# An antibody Fv against an HTH arsR-type domain

The target was an HTH arsR-type domain-containing protein from the Parcubacteria group.

Target sequence: MRFDSPEADLIFTALGNKTRRRILQRLSQKPARSISELARAFGISNTAASNQIKILEQAELVIRSQRGKYNHVILAPERTLEILLAIASQFS

Starting Fv, numbered sequentially along each chain: VH: QVQLRESGPGLVKPSQTLSLTCTVSGDSVNSIVHLWNWIRQRPGRGLEWIGYIYNNNLFLYNPSLRSRIAISLETAKNQLSLRLSSVSAADTAIYYCARMRVVLIGDEFAKLFDFWGQGTLVTVSS VL: DIQMTQSPSSLSASVGDRVTITCRASHNIRSNLNWYQQKPGKAPKLLIYAASNLHSGVPSRFSGSGSRTDFTLTISSLQPEDFAAYYCQQYYSTPKTFGQGTRLEIK

Modelled complex:
């Protein structure tokens, strides 16, 4: 992935906000059962949390997975691997 | 020298839970750079991806099977497992475990199943 | 889901023949396509990744081409060990999906 590609722009936009970075850090520990769980954890409205998750989802940094009555928010491990490899390639 | 090997019962009765184990050698299931997959091949049908696991908190299942699947890691034994509940004759298949590798090619990424187990046949029959 | 359709379903060929197998995706998958070979009673084996890249240890008579929706696997000069089933597989989106397979038989 090139740093000046449209794909990179979505990632940098998603990571350019402190709240979104903190959401990703929280999700790296375990999935959230719902957007409402994240809203409560960060002290923001459900609408604000939904907007943040939409931005992260557009960058493919999170995915949604319905299980029972909950639609979980999950860190995207394939995308995480791609980002790690892209960063490592800059220093080799 | 990476090797994967599936094990489990070859015969399961309808409505029961199918349980399989994949033992990995030459690599760690706790690797931060690989994703561990289950894939099956039903008679007269092609290959069907079941799901993958990165760790016990990060996994993804095929939506068509999601309500019946649990994939987990047992890192102490270097194993991954598959449980498929409420089986029927439609679940008769050869079940494979496979490692997924992410490879950077120029500016693009490939995602590929580079090591497969030998497969284990599971028959669902009364 | 992205549906992968292979053509033909089966074919017969002689040692030394040039063989072409095609794979069509229901959606644009860029070059996010792999090819696998499967011999009877064995697990699939990776041949080609990202449409055209030869996996380590695979003979150079195998090649892949195509992008977007239309992909081709070519065996330039068929050998006895090449009689097998062949599968394409996309990794562009979840769930990852395979073509229905092409069975290559000796005749």
């Amino acid at each position: 992935m090139r740093f000046d590609s449209p794909e990179a722009d979505l990632i940098f936009t998603a990571l350019g906000n402190k709240t979104r970075r903190r959401i990703l850090q929280r999700l790296s520990q375990k999935p959230a059962r719902s957007i409402s769980e994240l809203a409560r954890a960060f002290g923001i409205s459900n609408t604000a949390a939904s907007n943040q998750i939409k931005i992260l989802e557009q960058a493919e940094l999170v995915i949604r997975s319905q299980r029972g009555k909950y639609n979980h928010v999950i860190l995207a491990p394939e995308r995480t691997l791609e980002i790690l490899l892209a960063i490592a390639s800059q220093f080799s | 020298q990476v090797q994967l090997r599936e094990s489990g019962p070859g015969l399961v009765k309808p409505s029961q839970t199918l349980s399989l184990t994949c033992t990995v050698s030459g690599d760690s299931v706790n690797s931060i750079v690989h994703l561990w997959n289950w894939i099956r091949q039903r008679p007269g049908r092609g290959l069907e991806w079941i799901g993958y696991i990165y760790n016990n908190n990060l996994f993804l299942y095929n939506p068509s099977l999601r309500s019946r699947i649990a994939i987990s890691l047992e890192t102490a034994k270097n194993q991954l497992s598959l449980r498929l509940s409420s089986v029927s004759a439609a679940d008769t298949a050869i079940y494979y475990c496979a490692r997924m590798r992410v490879v950077l090619i120029g500016d693009e990424f490939a995602k590929l199943f580079d090591f497969w187990g030998q497969g284990t046949l599971v028959t669902v029959s009364s | 889901d992205i549906q992968m359709t292979q053509s033909p379903s089966s074919l017969s060929a002689s040692v030394g023949d040039r063989v072409t197998i095609t794979c069509r995706a229901s959606h644009n998958i860029r070059s996010n396509l792999n090819w696998y070979q499967q011999k009877p009673g064995k697990a699939p084996k990776l041949l080609i990744y990202a449409a055209s890249n030869l996996h380590s240890g695979v003979p150079s008579r195998f090649s892949g081409s195509g992008s977007r929706t239309d992909f081709t696997l070519t065996i330039s000069s068929l050998q006895p060990e090449d009689f097998a089933a062949y599968y394409c597989q996309q990794y562009y989106s979840t769930p990852k999906t395979f073509g229905q397979g092409t069975r290559l038989e000796i005749k």

All structures and binding outcomes here were predicted, and no affinity measurement backs them.

## CDR-H3 and the target's two ends

The first mutant, L to K at position 104 of VH, came out ahead in the prediction and became the working design. The leucine had only grazed target L85 and S89, whereas lysine packed against both, perhaps thanks to its longer reach. Elsewhere, VH Y52 gained a hydrogen bond to target E78.

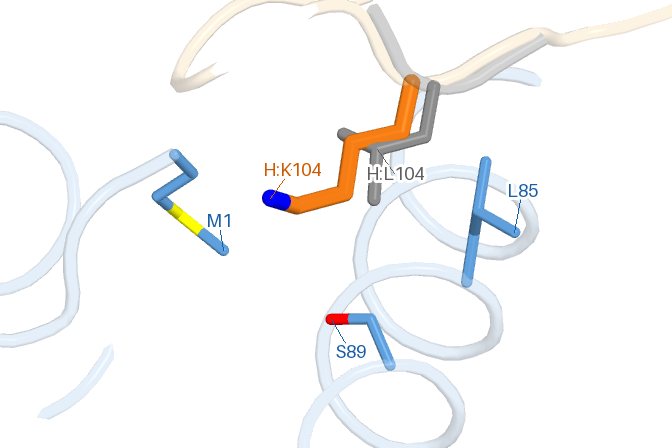
L to K at VH position 104 near target M1, L85 and S89, with the old side chain gray, the new one orange and target residues blue. In every panel, a dashed line is a polar contact in that particular model; the text counts only contacts that most of the models share.

D to G at position 107 of VH ranked lower. Glycine kept the backbone hydrogen bond to target M1 but gave up packing on M1 and R2 and a salt bridge to R2. The backbone bond alone was apparently not enough.

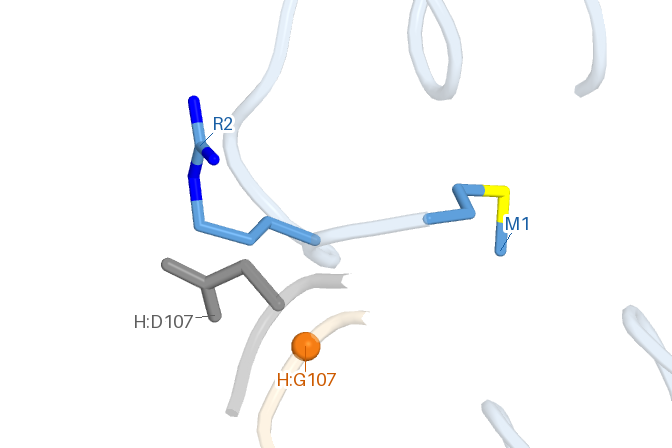
D to G at VH position 107, with target M1 and R2.

With F to Y at position 109 of VH, the design fell far behind in the prediction. Phenylalanine had rested on target M1, E82 and L85, while the mutant could not be placed reliably. This largely greasy patch may have had no room or partner for a hydroxyl.

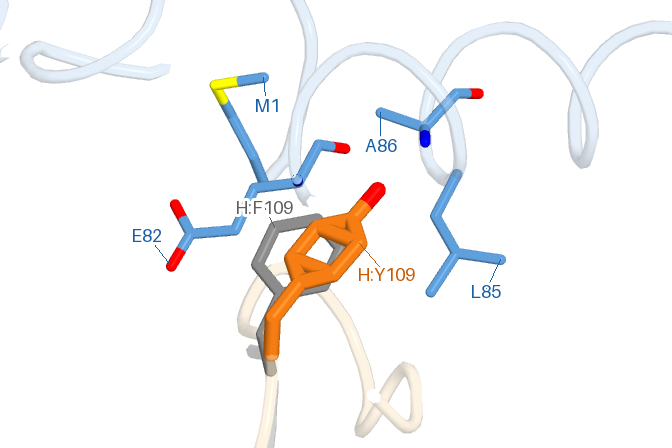
F to Y at VH position 109, overlaid on the earlier pose, with target M1, E82, L85 and A86.

## CDR-H1 and CDR-H2 at target residues 77 to 81

L to A at position 35 of VH was far inferior by the score. Leucine had lain against target L81, and with alanine no trustworthy complex emerged. A lone methyl group probably could not fill that hydrophobic space.

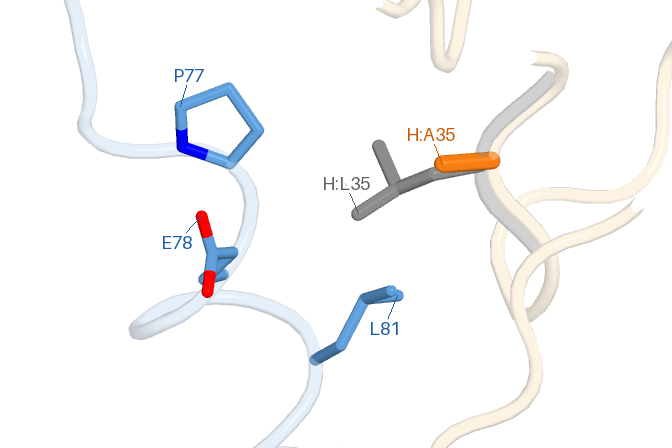
L to A at VH position 35, overlaid on the earlier pose, with target P77, E78 and L81.

Y to F at position 52 of VH ranked far lower. The ring still met target P77 and E78, but the hydrogen bond to E78 disappeared with the hydroxyl. A carboxylate in an interface needs polar partners, which likely explained the cost.

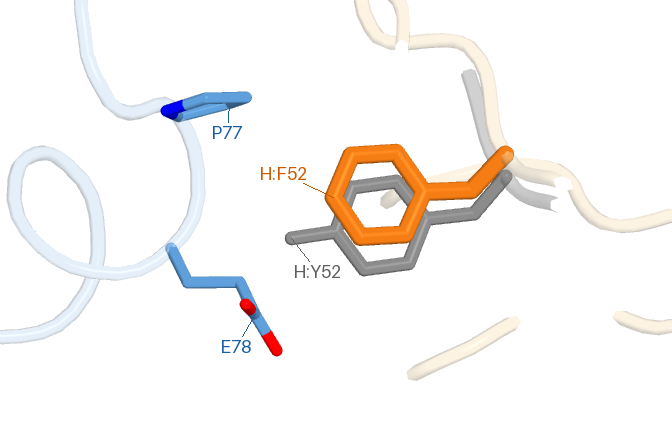
Y to F at VH position 52, with target P77 and E78.

Two VH substitutions together, V to A at position 33 and Y to W at position 54, proved superior by the score, and both entered the working design. Residue 33 stayed on the fringe of target L81. Tyrosine 54 had packed only on L81, while the broader tryptophan also covered P77 and T80. That extra coverage was a plausible cause, though neither substitution was tested alone.

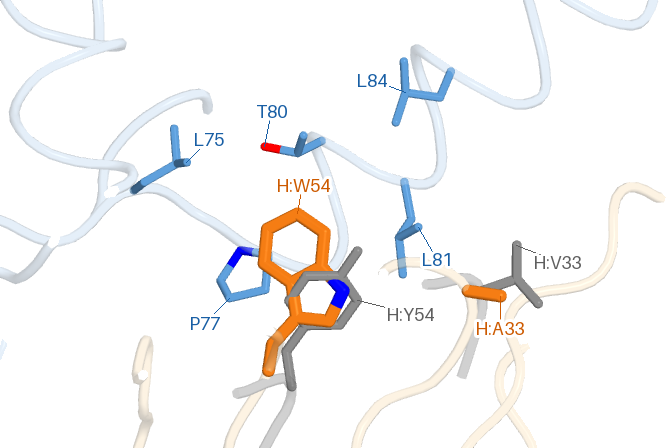
Y to W at VH position 54 and V to A at 33, with target L75, P77, T80, L81 and L84.

## Target L85 and the loop around P31

F to S at position 109 of VH came out behind in the prediction. Serine still touched target E82 but lost L85. With both a smaller and a larger polar residue faring worse, the site seemed to prefer a nonpolar ring.

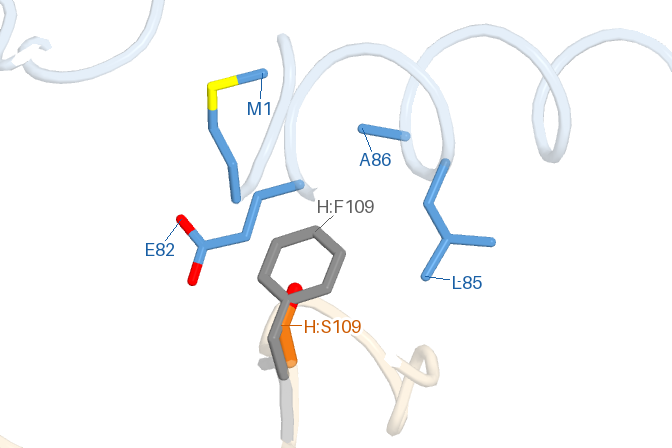
F to S at VH position 109, with target M1, E82, L85 and A86.

Pairing L to Y at position 58 with D to T at position 107, both in VH, left the ranking about level, so the working design stood. Leucine had touched target S28, K30 and L75. Tyrosine hydrogen-bonded to the backbone of L27 and S28 and packed on P31, I74 and L75, but bonds to Q66 and R67 were lost elsewhere, perhaps offsetting the gain. Threonine kept the aspartate's contacts with M1 and R2, which by then included no salt bridge.

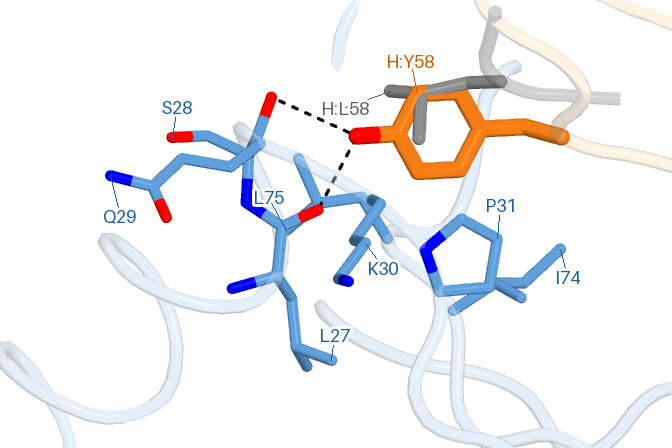
L to Y at VH position 58, with target L27, S28, Q29, K30, P31, I74 and L75.

## Target E78, L81 and the neighboring strands

Y to F at position 52 of VH, now in the design carrying VH W54, ranked lower. Again the hydrogen bond to target E78 vanished, and VH L35 and W54 also lost their hold on L81. The hydroxyl may have helped to seat its neighbors.

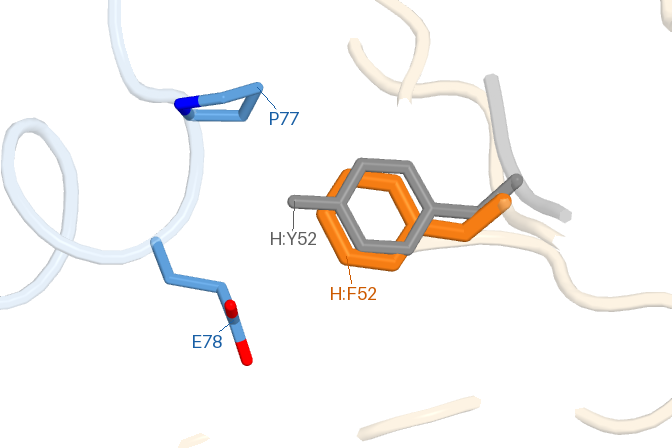
Y to F at VH position 52, with target P77 and E78.

Combining Y to F at position 52 with L to K at position 60 in VH was inferior by the score. Lysine kept the leucine's packing on target I63 and added a salt bridge to E78. That new partner did not appear to make up for the missing tyrosine hydrogen bond.

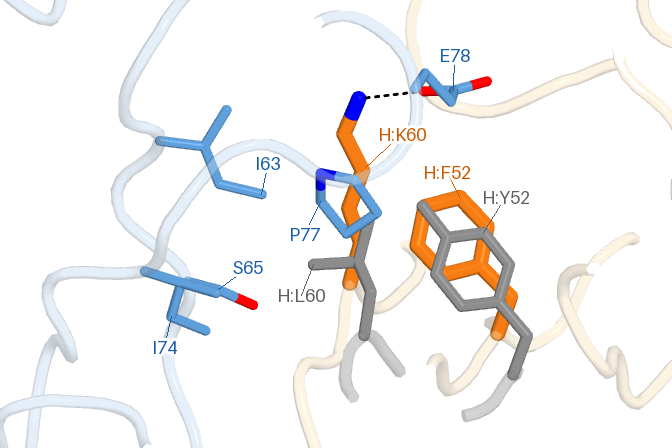
Y to F at VH position 52 and L to K at 60, with target I63, S65, I74, P77 and E78.

A mutant with L to N at position 35 and D to G at position 107 of VH landed far behind in the prediction. The original residues had contacted target L81 and the M1–R2 end, respectively, and the mutant had no dependable pose. Asparagine would poorly match a leucine surface, but glycine had already hurt on its own, so the blame could not be divided.

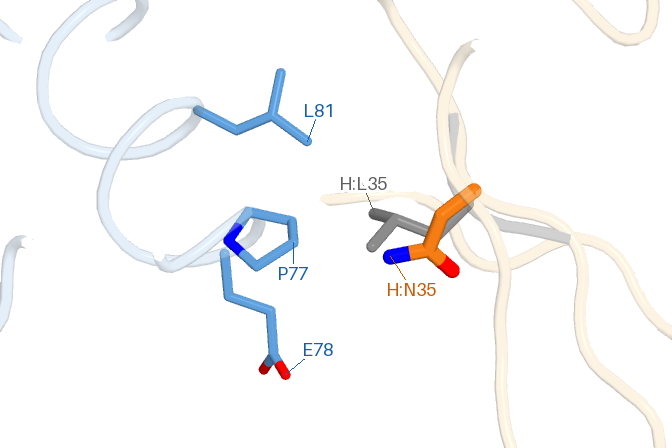
L to N at VH position 35, overlaid on the earlier pose, with target P77, E78 and L81.

Y to M at position 61 of VH ranked about the same and was not kept. Both side chains lay against target R67, suggesting that this contact did not need a ring.

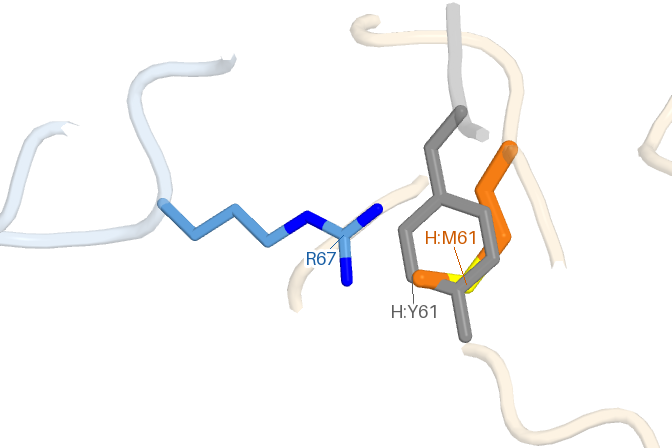
Y to M at VH position 61, with target R67.

L to Y at position 35 together with Y to R at position 61 in VH ranked far lower. Tyrosine 35 retained target L81 and added packing and backbone hydrogen bonds at P77 and E78, yet VH W54 lost L81. Arginine 61 replaced packing on target R67 with a like charge close by. Crowding, repulsion or both could have outweighed the new contacts.

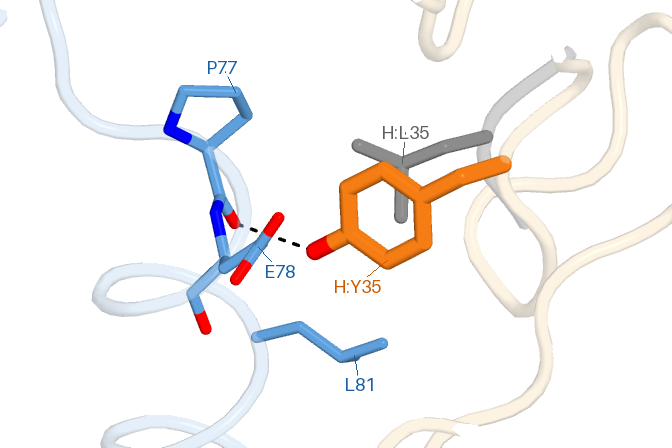
L to Y at VH position 35, with target P77, E78 and L81.

## The target's N-terminus and its 74 to 81 stretch

For E to W at position 108 of VH, the prediction was essentially unchanged. Either residue only brushed target M1, so size and charge probably mattered little there.

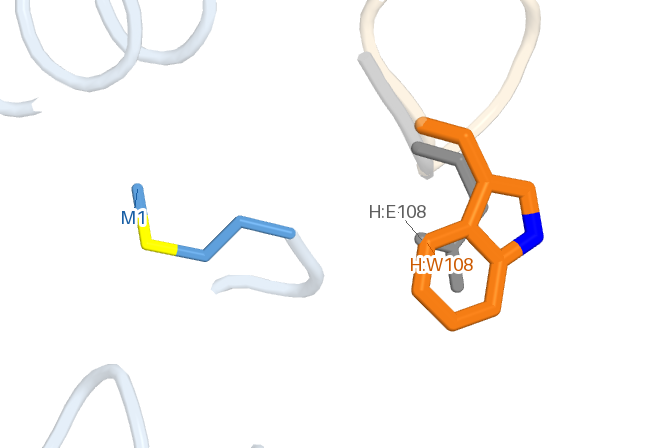
E to W at VH position 108, with target M1.

Y to N at position 52 of VH was far inferior by the score and gave no credible pose. Tyrosine had both packed on target P77 and E78 and hydrogen-bonded to E78. Asparagine can donate such a bond, but it lacks the ring and was probably too short.

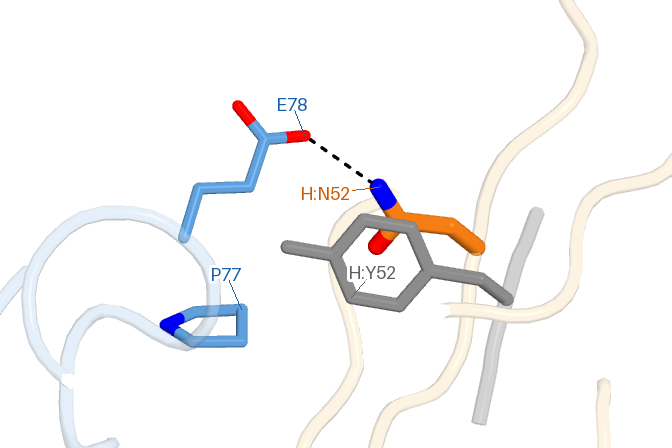
Y to N at VH position 52, overlaid on the earlier pose, with target P77 and E78.

A to V at position 33 with E to M at position 108 in VH roughly tied with the working design. The two positions stayed at the margins of target L81 and M1, respectively. Restoring valine at no evident cost hinted that VH W54 had supplied the earlier pair's gain.

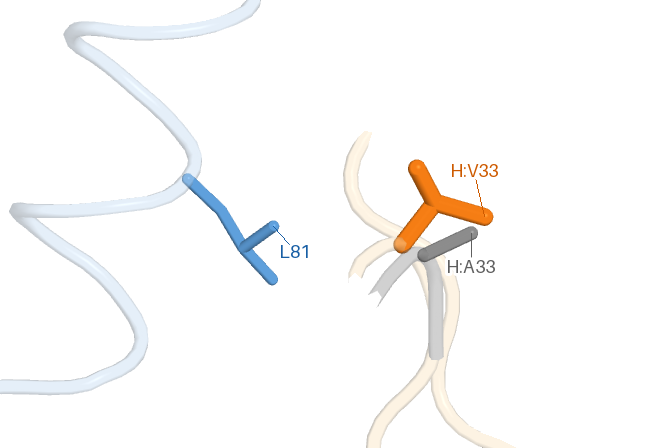
A to V at VH position 33, with target L81.

D to E at position 107 of VH also ranked about level, leaving the working design as it was. Glutamate preserved the backbone bond to target M1 and the packing on R2. Together with the threonine and glycine mutants, this suggested that a side chain against R2 mattered more than its exact identity.

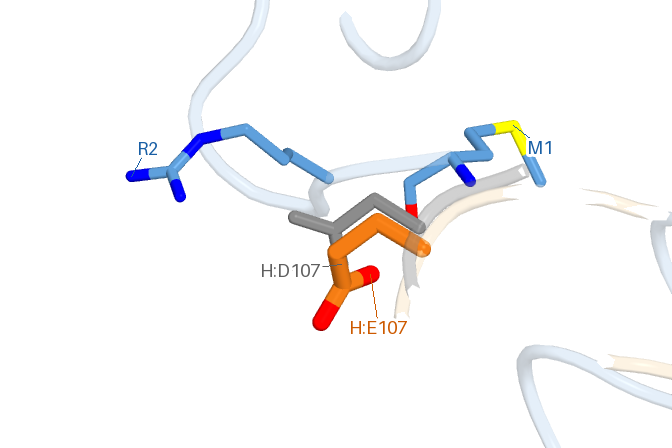
D to E at VH position 107, with target M1 and R2.

L to S at position 58 of VH came out far ahead in the prediction and became the working design. In place of leucine's contacts with target S28, K30 and L75, serine packed on I74 and hydrogen-bonded to the L75 backbone. VH W54 now reached L75, and VH N56 bonded to the backbone of L27 and S28, although bonds to Q66 and R67 were lost. Tyrosine 58 had also found backbone partners without a net gain, so serine's small size may have let the loop settle closer.

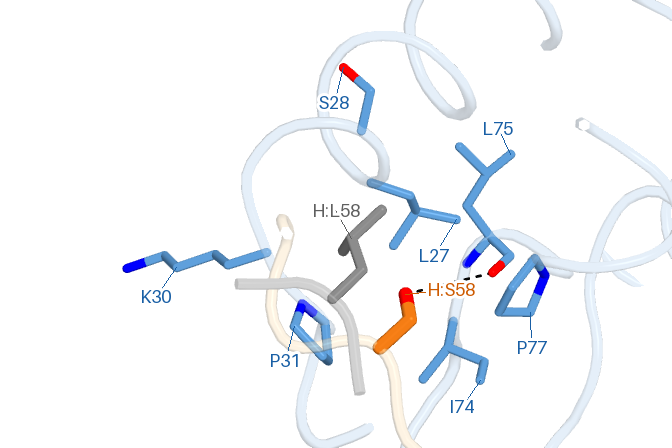
L to S at VH position 58, with target L27, S28, K30, P31, I74, L75 and P77.

## What this target wants from a binder

That mutant was the best overall, ranking far higher than the start with a confidently predicted interface. It carried the new VH residues A33, W54, S58 and K104.

Final design: VH: QVQLRESGPGLVKPSQTLSLTCTVSGDSVNSIAHLWNWIRQRPGRGLEWIGYIWNNNSFLYNPSLRSRIAISLETAKNQLSLRLSSVSAADTAIYYCARMRVVKIGDEFAKLFDFWGQGTLVTVSS VL: DIQMTQSPSSLSASVGDRVTITCRASHNIRSNLNWYQQKPGKAPKLLIYAASNLHSGVPSRFSGSGSRTDFTLTISSLQPEDFAAYYCQQYYSTPKTFGQGTRLEIK

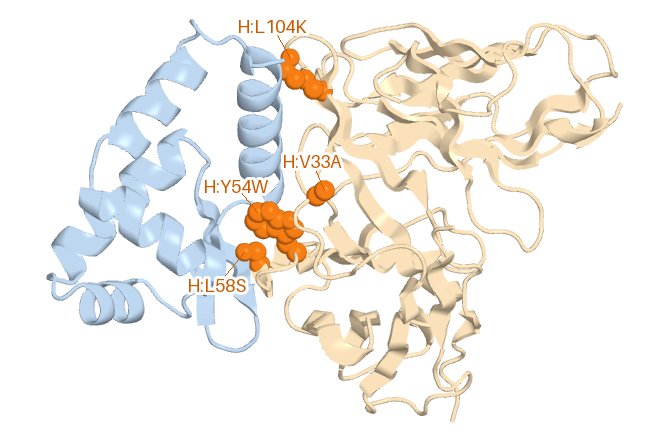
The final complex, with the target pale blue, the binder pale orange and side chains that differ from the start as orange spheres.

The predictions favored hydrophobic cover over target P77, L81 and L85: a mid-sized leucine at VH 35, probably a broad tryptophan at VH 54, and phenylalanine at VH 109. They also preferred lysine's long chain at VH 104, against target L85 and S89. Target E78 was best served by both the ring and the hydroxyl of VH Y52, with VH K111 and VL K96 supplying salt bridges. At VH 58, a small polar residue able to bond to the target's L75 backbone did best. VH 107 appeared to need a side chain against target R2, while VH 33 and 108 were tolerant.

The predictions disfavored removing the hydroxyl at VH 52, making VH 109 polar, shrinking VH 35 and putting glycine at VH 107. Less certainly, they argued against a polar or bulky residue at VH 35 and a positive charge beside target R67.